# Designing an antibody Fv against acylphosphatase

Target, acylphosphatase from Anaerotruncus: MQKIRWYVLVSGRVQDVGFRFFSRCLALLGGLTGWVRNRPDGRVELEIQGPQDRVNTFLRRMKKGTRRVQVETVETEPRETLPNEKHFIVRYDDI

Starting Fv, numbered sequentially along each chain: VH: EVQLVESGGGLVQPGGSLRLSCAASGFTFSLFDMHWVRQAPGKGLEWVSAILGADGKTYYADSVKGRFTISRDNSKNTLYLQMNSLRAEDTAVYYCARFLFVGKLLGSNGNVWGQGTLVTVSS VL: DIQMTQSPSSLSASVGDRVTITCQASQDIEDELNWYQQKPGKAPKLLIYDAKKLETGVPSRFSGSGSGTDFTFTISSLQPEDIATYYCQQYYDYPYTFGQGTKVEIK

This is the structural model for those sequences.
């Protein structure tokens, strides 16, 4: 099964509103791997990897947000896949 | 610079065949879904076909199913459209396009079109 | 298939006028709708994506609104360079489909 990988940069009301947990839940439902973290500039960045149809579902659902998560922009960039990635990891700021 | 350049258009008789090519440059072709869109002279835009980047799954408009075949050669960065059993109503400018599914590309426009190639189906 | 019904088919307006074009989908497409501008002899240019969002470099006089089945494209103050044909296009499901187009002219 061929996999794709995207870097994703998300703006809006997306920090301190449960976005990273929301992303992890979506990734687990799709069997997807990658990581998510807050940026110092208020945006959230992530990488998501898996079958194209499942990654596309992740992105469509992610842009809808939740009551607290309000996604304004989604910017993407393709990345090379990682053959041994098994998990979707939430990364936290240490500041 | 991202570019899409179509070729292979021309004059063909009804019932004939033609293969269009689209040369892609300036991006990692294999990672993107690719599309054909056509426009008959003086008419609107009509989506024709798509091929997905990862699994190569294909989709067709009903007007072309069974007659047209989309394909790609990732080693040559080239998209193809094989057109068989051509009809007069297939006369159009054919555009190659890269469309994004969601959002936009970081640092660039995600939606890229070629300049088109004319196919004329006429006796 | 999802049918996209666009209206009007053509319009004439004066420079500075507000111009409104509508697009109706035959089923719920959420916000997965593009608006394109096409000038004669050119490939279409994306103006609005996700129903409401402005593409990079597009002037702010262009806007979009709506969700579900009913969508609106607006030029807040028509300029001479806005003479073109405008298309909506859904990307919710295959086959992708376009509206019939709206030709915009200056009086």
């Amino acid at each position: 099964m061929q996999k794709i990988r995207w870097y994703v940069l998300v703006s809006g009301r997306v920090q301190d509103v449960g976005f990273r947990f929301f992303s992890r839940c979506l990734a687990l439902l799709g069997g997807l791997t990658g990581w998510v973290r807050n940026r110092p500039d208020g945006r959230v960045e992530l990488e998501i990897q898996g079958p194209q149809d499942r990654v596309n579902t992740f992105l469509r659902r992610m842009k809808k947000g939740t009551r607290r998560v309000q996604v304004e922009t989604v910017e993407t960039e393709p990345r090379e896949t990682l053959p041994n990635e098994k998990h979707f990891i939430v990364r936290y700021d240490d500041i | 610079e991202v570019q899409l350049v179509e070729s292979g258009g021309g004059l063909v008789q009804p019932g004939g065949s033609l293969r269009l090519s689209c040369a892609a440059s300036g991006f990692t072709f294999s990672l993107f879904d690719m599309h054909w869109v056509r426009q008959a002279p003086g008419k609107g835009l009509e989506w024709v076909s798509a091929i997905l980047g990862a699994d190569g799954k294909t989709y067709y408009a009903d007007s072309v199913k069974g007659r047209f075949t989309i394909s790609r050669d990732n080693s040559k960065n080239t998209l193809y459209l094989q057109m068989n059993s051509l009809r007069a109503e297939d006369t159009a400018v054919y555009y190659c396009a890269r469309f994004l599914f969601v959002g936009k590309l970081l640092g660039s426009n995600g939606n890229v079109w070629g300049q088109g190639t004319l196919v004329t189906v006429s006796s | 298939d999802i049918q996209m019904t666009q209206s009007p088919s053509s319009l004439s307006a004066s420079v500075g006028d507000r111009v409104t074009i509508t697009c109706q989908a035959s089923q719920d497409i959420e916000d997965e709708l593009n608006w394109y501008q096409q000038k004669p002899g050119k490939a279409p240019k994306l103006l609005i994506y996700d129903a409401k969002k402005l593409e990079t470099g597009v002037p702010s006089r262009f806007s979009g609104s709506g969700s579900g089945t009913d969508f609106t494209f607006t030029i807040s103050s028509l300029q001479p360079e806005d003479i073109a044909t405008y298309y909506c296009q859904q990307y919710y499901d295959y086959p992708y489909t376009f509206g019939q187009g709206t030709k915009v002219e200056i009086k």

All structures and binding effects described here are computed predictions, not measurements.

## Trial 1

The starting Fv, our first template, receives heavy F32→L and heavy L105→K. Heavy F32, in CDR-H1, rests against target W6 and P78, while heavy L105, in CDR-H3, grazes target W6 and T76.

On this prediction, the pair would make binding much weaker, so the template stays. The variant cannot be placed reliably on the target. Losing an aromatic ring or bringing a charge near target W6 could each be responsible.

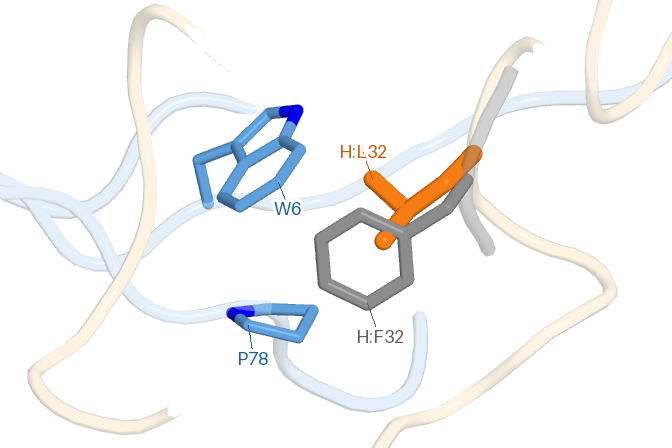
Heavy F32→L overlaid on the template's pose, with the old side chain gray, the new one orange, and target W6 and P78 blue. Here and below, any dashes link polar atoms that lie close in one sampled model; the description keeps to bonds found in a majority of the models.

## Trial 2

The substitution is heavy L106→Y, in CDR-H3. The leucine lies against target Y7, E75 and E77, and its backbone hydrogen-bonds to that of target T76.

Predicted binding is greatly diminished, and the mutant is dropped. No dependable binding geometry emerges. Tyrosine may be too bulky to fit while the backbones stay paired.

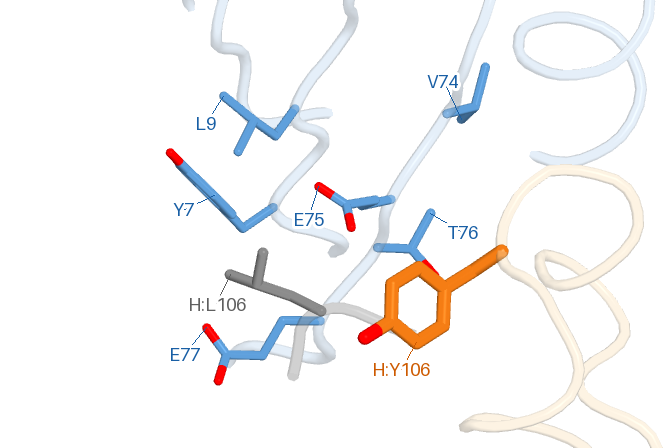
Heavy L106→Y overlaid on the template's pose, near target Y7, E75, T76 and E77.

## Trial 3

Heavy L52→R replaces a CDR-H2 leucine that sits against Q52, in a target helix.

The variant is predicted to associate more readily than the template, and takes its place. Arginine keeps the contact with target Q52 and adds a salt bridge to target D53. This charge pair probably explains the gain, which comes even though heavy A54 loses its backbone hydrogen bond and packing with target Q52.

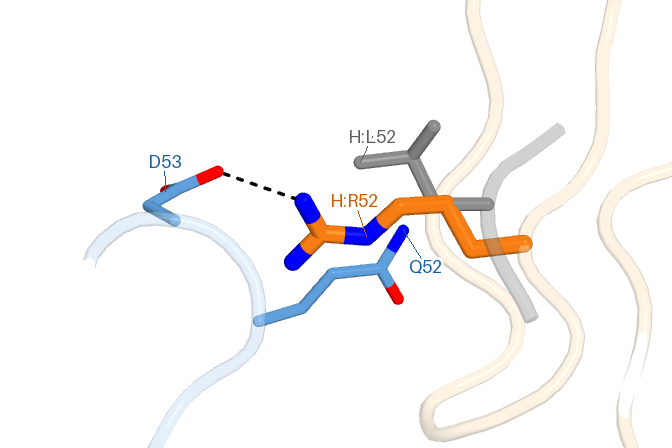
Heavy L52→R beside target Q52 and D53.

## Trial 4

Heavy A54→T is combined with heavy L106→H. The alanine, in CDR-H2, now only brushes target Q2, I4 and Q52. The leucine contacts target Y7, E75 and E77 and pairs with the T76 backbone.

Edited this way, the binder is expected to bind far less strongly, and neither substitution is kept. Threonine makes only faint contacts, while histidine loses the leucine's close packing and backbone pairing. That loss is the likelier cause, though the two effects are not separated.

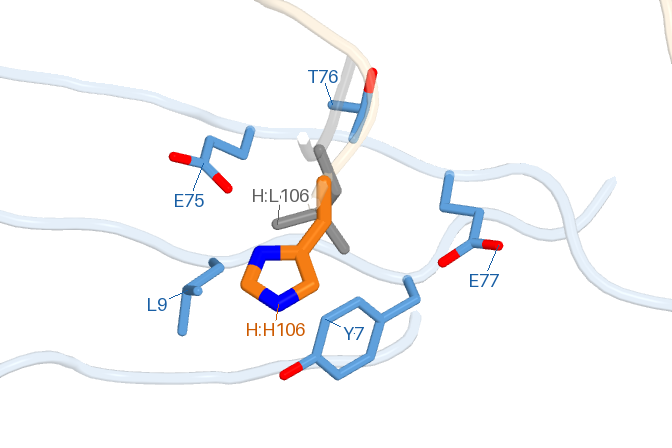
Heavy L106→H near target Y7, E75, T76 and E77.

## Trial 5

This trial pairs heavy G103→L with light Y92→W. The glycine, in CDR-H3, lightly touches target V74. The tyrosine, in CDR-L3, lies against target R60 and hydrogen-bonds to it through its own backbone.

The combination is computed to be highly unfavorable for binding and is discarded. The modelled complex is too uncertain to supply contacts. Leucine might crowd the target strand or distort a turn that needs glycine, but the larger tryptophan could also contribute.

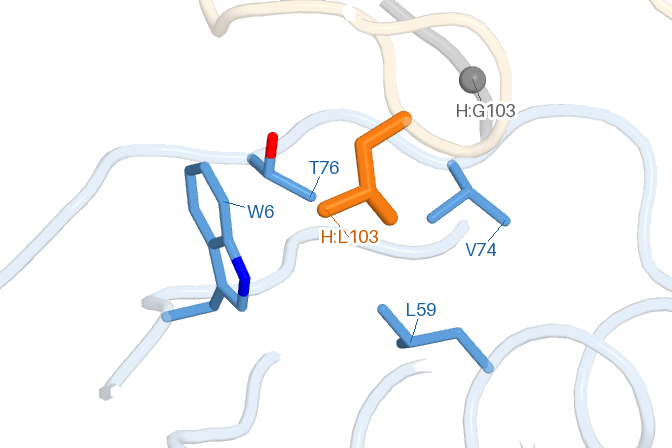
Heavy G103→L with target W6, L59, V74 and T76.

## Trial 6

Heavy K104→R exchanges one positive side chain for another in CDR-H3. The lysine lies along target E75, with its backbone hydrogen-bonded to those of target V74 and T76.

By this prediction, binding would be about the same, so the template keeps lysine. Arginine preserves these contacts and adds a salt bridge to target E75. Perhaps the cost of taking both charges away from water offsets their attraction.

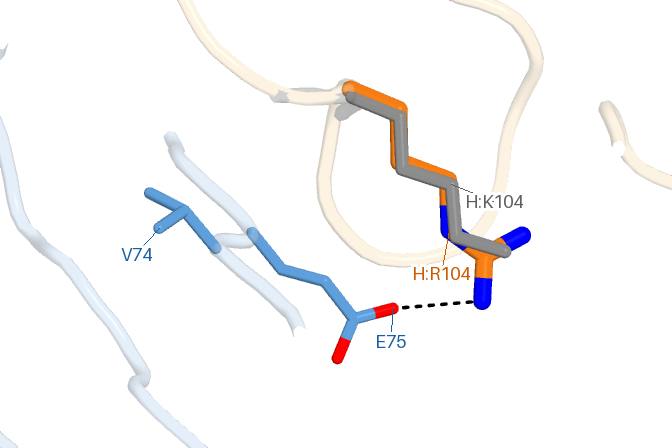
Heavy K104→R beside target V74 and E75.

## Trial 7

Heavy D33→T alters a CDR-H1 aspartate that hydrogen-bonds to target Q52.

Modelled binding is sharply diminished, and aspartate stays. The variant finds no reliable position on the target. Threonine can also form hydrogen bonds, but its shorter, branched, neutral side chain may be unable to reproduce the carboxylate's geometry.

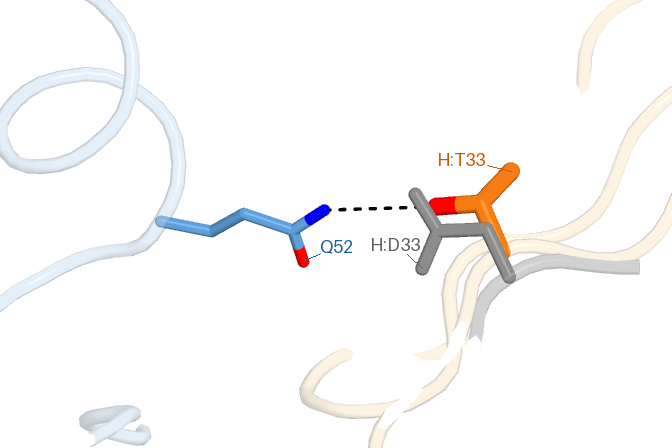
Heavy D33→T with target Q52.

## Trial 8

Heavy K104→T returns to the lysine that contacts target E75 and pairs with the V74 and T76 backbone.

This variant is expected to associate less readily than the template and is set aside. The pairing at this position disappears, heavy L106 loses its packing with target Y7 and E75, and heavy V102 loses target L59. New contacts from heavy A54 to target Q52 and heavy F101 to target L59 do not compensate. Since lysine and arginine both support the pairing, a long, positive side chain may help seat the loop.

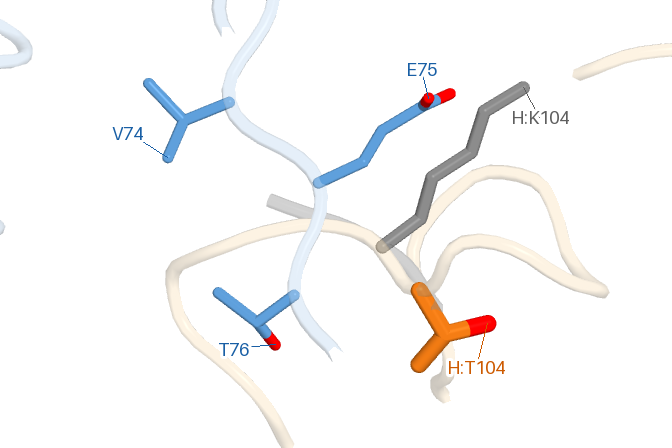
Heavy K104→T alongside target V74, E75 and T76.

## Trial 9

Light E30→D comes with light K53→H. In the template, the CDR-L1 glutamate rests against target R60, and the CDR-L2 lysine hydrogen-bonds to the backbone of target E72.

With both substitutions, the binder is predicted to bind more strongly, and it becomes the template. Light D30 forms a salt bridge with target K64, as glutamate does in the starting design. Light H53 retains the bond to target E72, while light D50 loses its packing against target K63. The recovered salt bridge is a plausible reason, but neither substitution is tested alone.

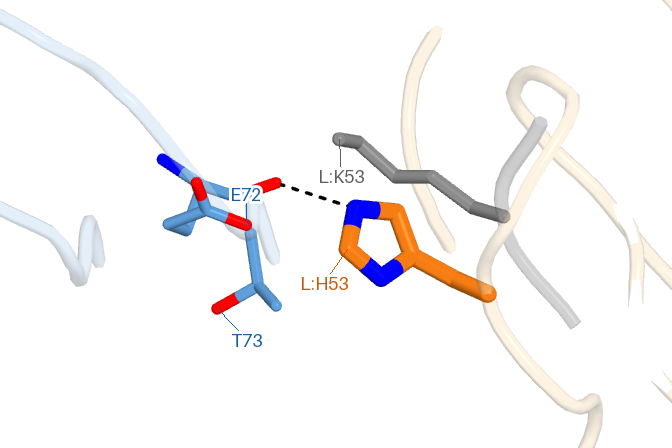
Light K53→H near target E72 and T73.

## Trial 10

Heavy F32→S puts a small polar side chain in place of the ring that meets target W6 and P78.

The substitution is predicted to be very unfavorable for binding and is not retained. Serine makes no lasting target contact, although heavy A54 gains contacts with target I4 and Q52. The phenylalanine probably supplies important hydrophobic packing, a reading consistent with trial 1.

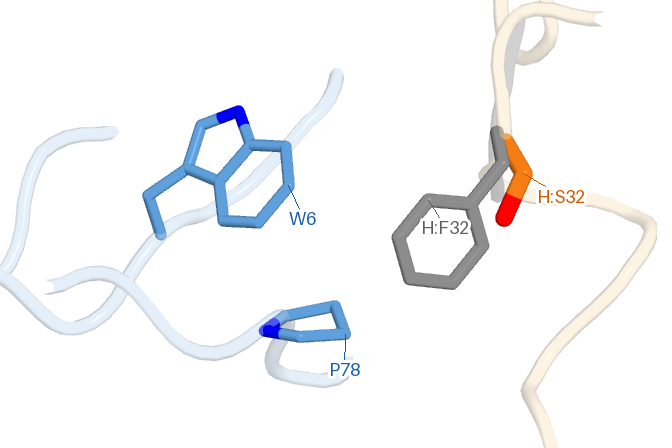
Heavy F32→S with target W6 and P78.

## Trial 11

Heavy A54→S adds a hydroxyl to the alanine that skims target Q2, I4 and Q52.

On this calculation, binding would be essentially no different, and the template stands. Serine fits against target Q52 and hydrogen-bonds to it. The new bond may simply replace one with water, yielding little net benefit.

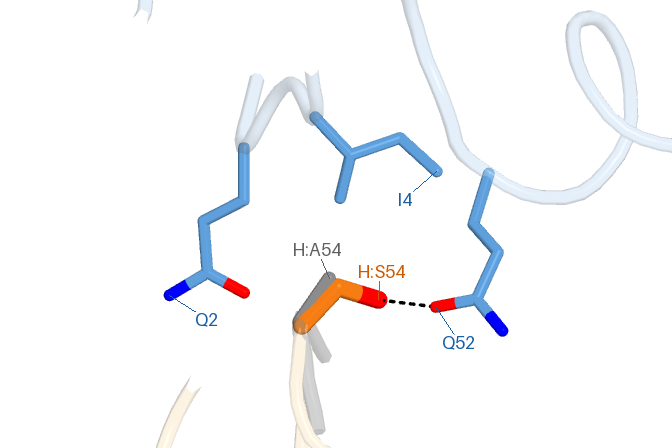
Heavy A54→S near target Q2, I4 and Q52.

## Trial 12

Heavy L31→V is tried with heavy G53→Y. The CDR-H1 leucine touches target P78, while the CDR-H2 glycine has no persistent target contact.

Predicted binding is roughly preserved, and neither substitution is carried forward. Valine still reaches target P78. Tyrosine lies against target I4 and Q52 and hydrogen-bonds to W6, and heavy A54 regains its hold on target Q52. These added contacts do not explain the unchanged result, and the substitutions could have opposing effects.

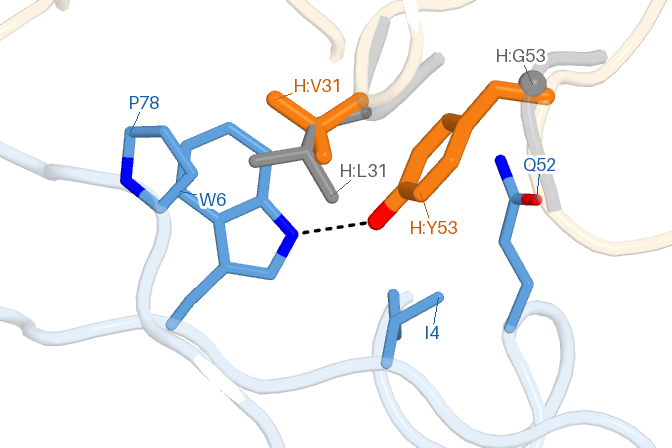
Heavy G53→Y and heavy L31→V with target I4, W6, Q52 and P78.

## Trial 13

Heavy A54→Q places a longer polar side chain where alanine makes glancing contact with target Q2, I4 and Q52.

The variant is modelled as associating less readily than the template, so alanine remains. Glutamine touches target Q2, K3, I4, P51 and Q52 and hydrogen-bonds to the Q2 and Q52 backbone. The contacts alone do not account for the decline. Immobilizing and dehydrating this flexible side chain may cost more than it does for serine.

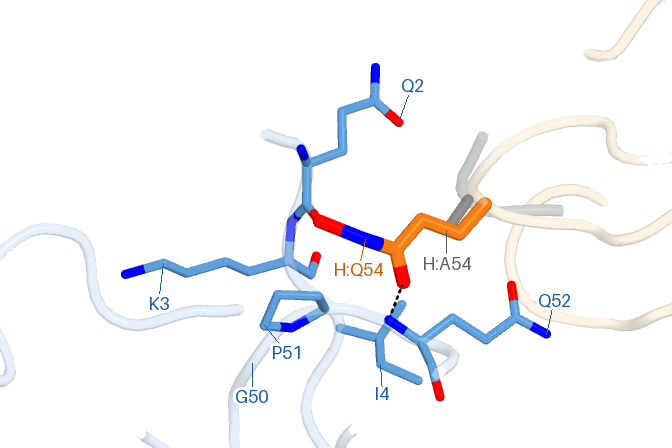
Heavy A54→Q among target Q2, K3, I4, P51 and Q52.

## Trial 14

Heavy G53→P introduces a rigid ring at the CDR-H2 glycine, which has no stable partner on the target.

So edited, the binder is expected to bind more strongly, and it becomes the template. Proline only grazes target I4 and Q52, while heavy L100, in CDR-H3, now settles against target W6. The benefit may be indirect: proline restricts the backbone more than glycine or tyrosine does, and could hold the loop in a shape suited to binding.

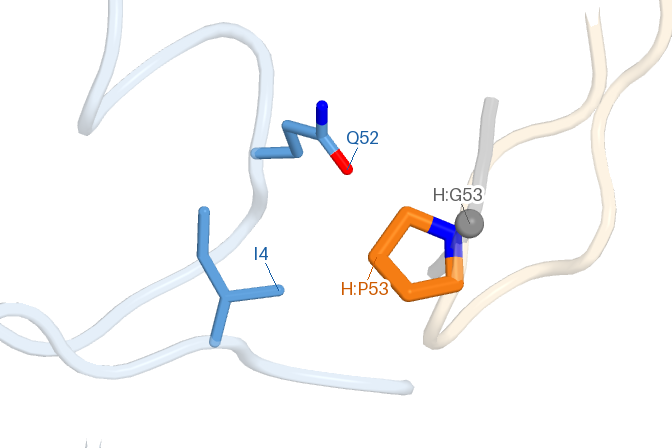
Heavy G53→P beside target I4 and Q52.

## Trial 15

Heavy V102→L enlarges a CDR-H3 side chain that rests on L59 and K63 of the target helix.

The substitution is computed to be about neutral for binding, and valine stays. Leucine keeps both partners, and heavy F101 gains contact with target L59. Either aliphatic side chain seems to cover this patch adequately.

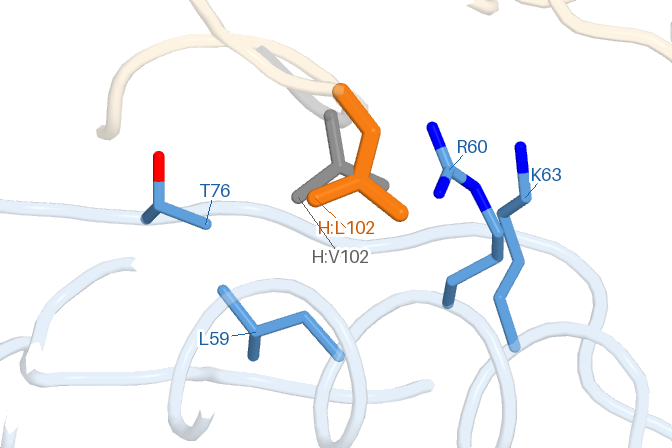
Heavy V102→L with target L59, R60, K63 and T76.

## Trial 16

Heavy R52→E accompanies heavy L106→R. Heavy R52 touches target Q52 and forms a salt bridge with D53, while heavy L106 contacts target Y7, E75 and E77 and pairs with the T76 backbone.

On this prediction, binding would be much weaker, and the template is unchanged. Heavy E52 still touches target Q52 but loses the salt bridge. Heavy R106 keeps target Y7 and the backbone pairing and forms a salt bridge with target E77, but lies near the positive target R79. The lost bridge and this repulsion may both contribute.

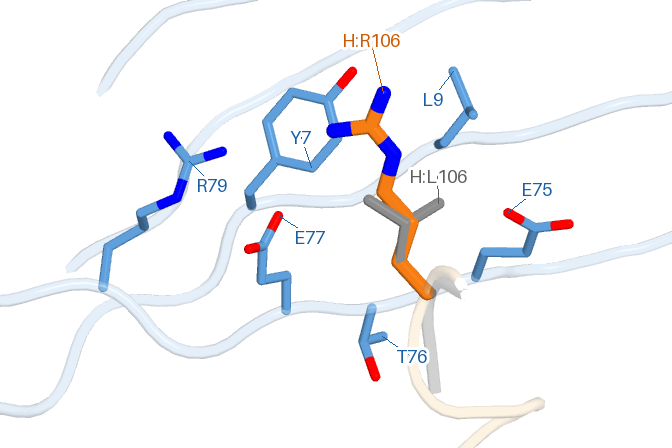
Heavy L106→R near target Y7, T76, E77 and R79.

## What this target wants from a binder

The best design carries heavy L52→R, heavy G53→P, light E30→D and light K53→H. It is predicted to bind far better than the starting Fv, and its interface is modelled with confidence.

Its sequence: VH: EVQLVESGGGLVQPGGSLRLSCAASGFTFSLFDMHWVRQAPGKGLEWVSAIRPADGKTYYADSVKGRFTISRDNSKNTLYLQMNSLRAEDTAVYYCARFLFVGKLLGSNGNVWGQGTLVTVSS VL: DIQMTQSPSSLSASVGDRVTITCQASQDIDDELNWYQQKPGKAPKLLIYDAKHLETGVPSRFSGSGSGTDFTFTISSLQPEDIATYYCQQYYDYPYTFGQGTKVEIK

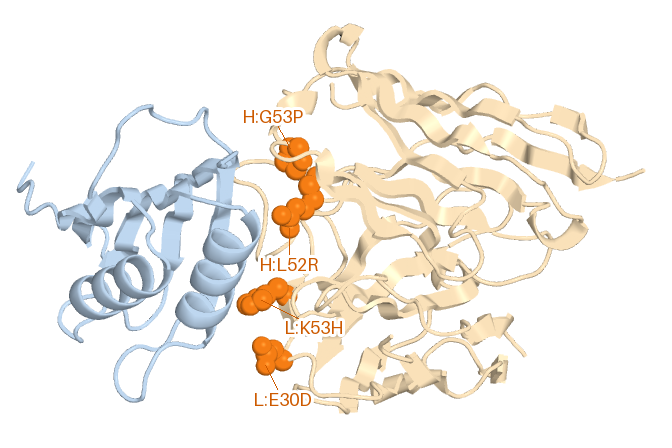
The final complex, with the target pale blue, the binder pale orange, and side chains that differ from the start as orange spheres.

The predictions favor a CDR-H3 whose backbone pairs with the target strand at V74 and T76, supported by lysine or arginine at heavy 104 and leucine at heavy 106. They also favor hydrophobic cover for target W6 and P78, from the aromatic heavy F32 together with heavy L31 and L100.

Along the target helix, the preferred design matches the local chemistry. Heavy D33 hydrogen-bonds to target Q52, and the positive heavy R52 meets target D53, with a rigid proline next door at heavy 53. Heavy F101 covers target N56 and R60, and valine or leucine at heavy 102 covers target L59 and K63. The acidic light D30, D31, E32 and D50 face the basic target R60, K63 and K64, while light H53 and Y92 add hydrogen bonds to target E72 and R60, respectively.

The predictions argue against serine at heavy 32, threonine at heavy 33 or 104, glutamine at heavy 54 and tyrosine at heavy 106. An acid at heavy 52, bulk at heavy 103, and histidine or arginine at heavy 106 are also suspect, though seen only in paired substitutions. Extra contacts alone do not ensure stronger predicted binding: at heavy 54, a small alanine or serine is enough.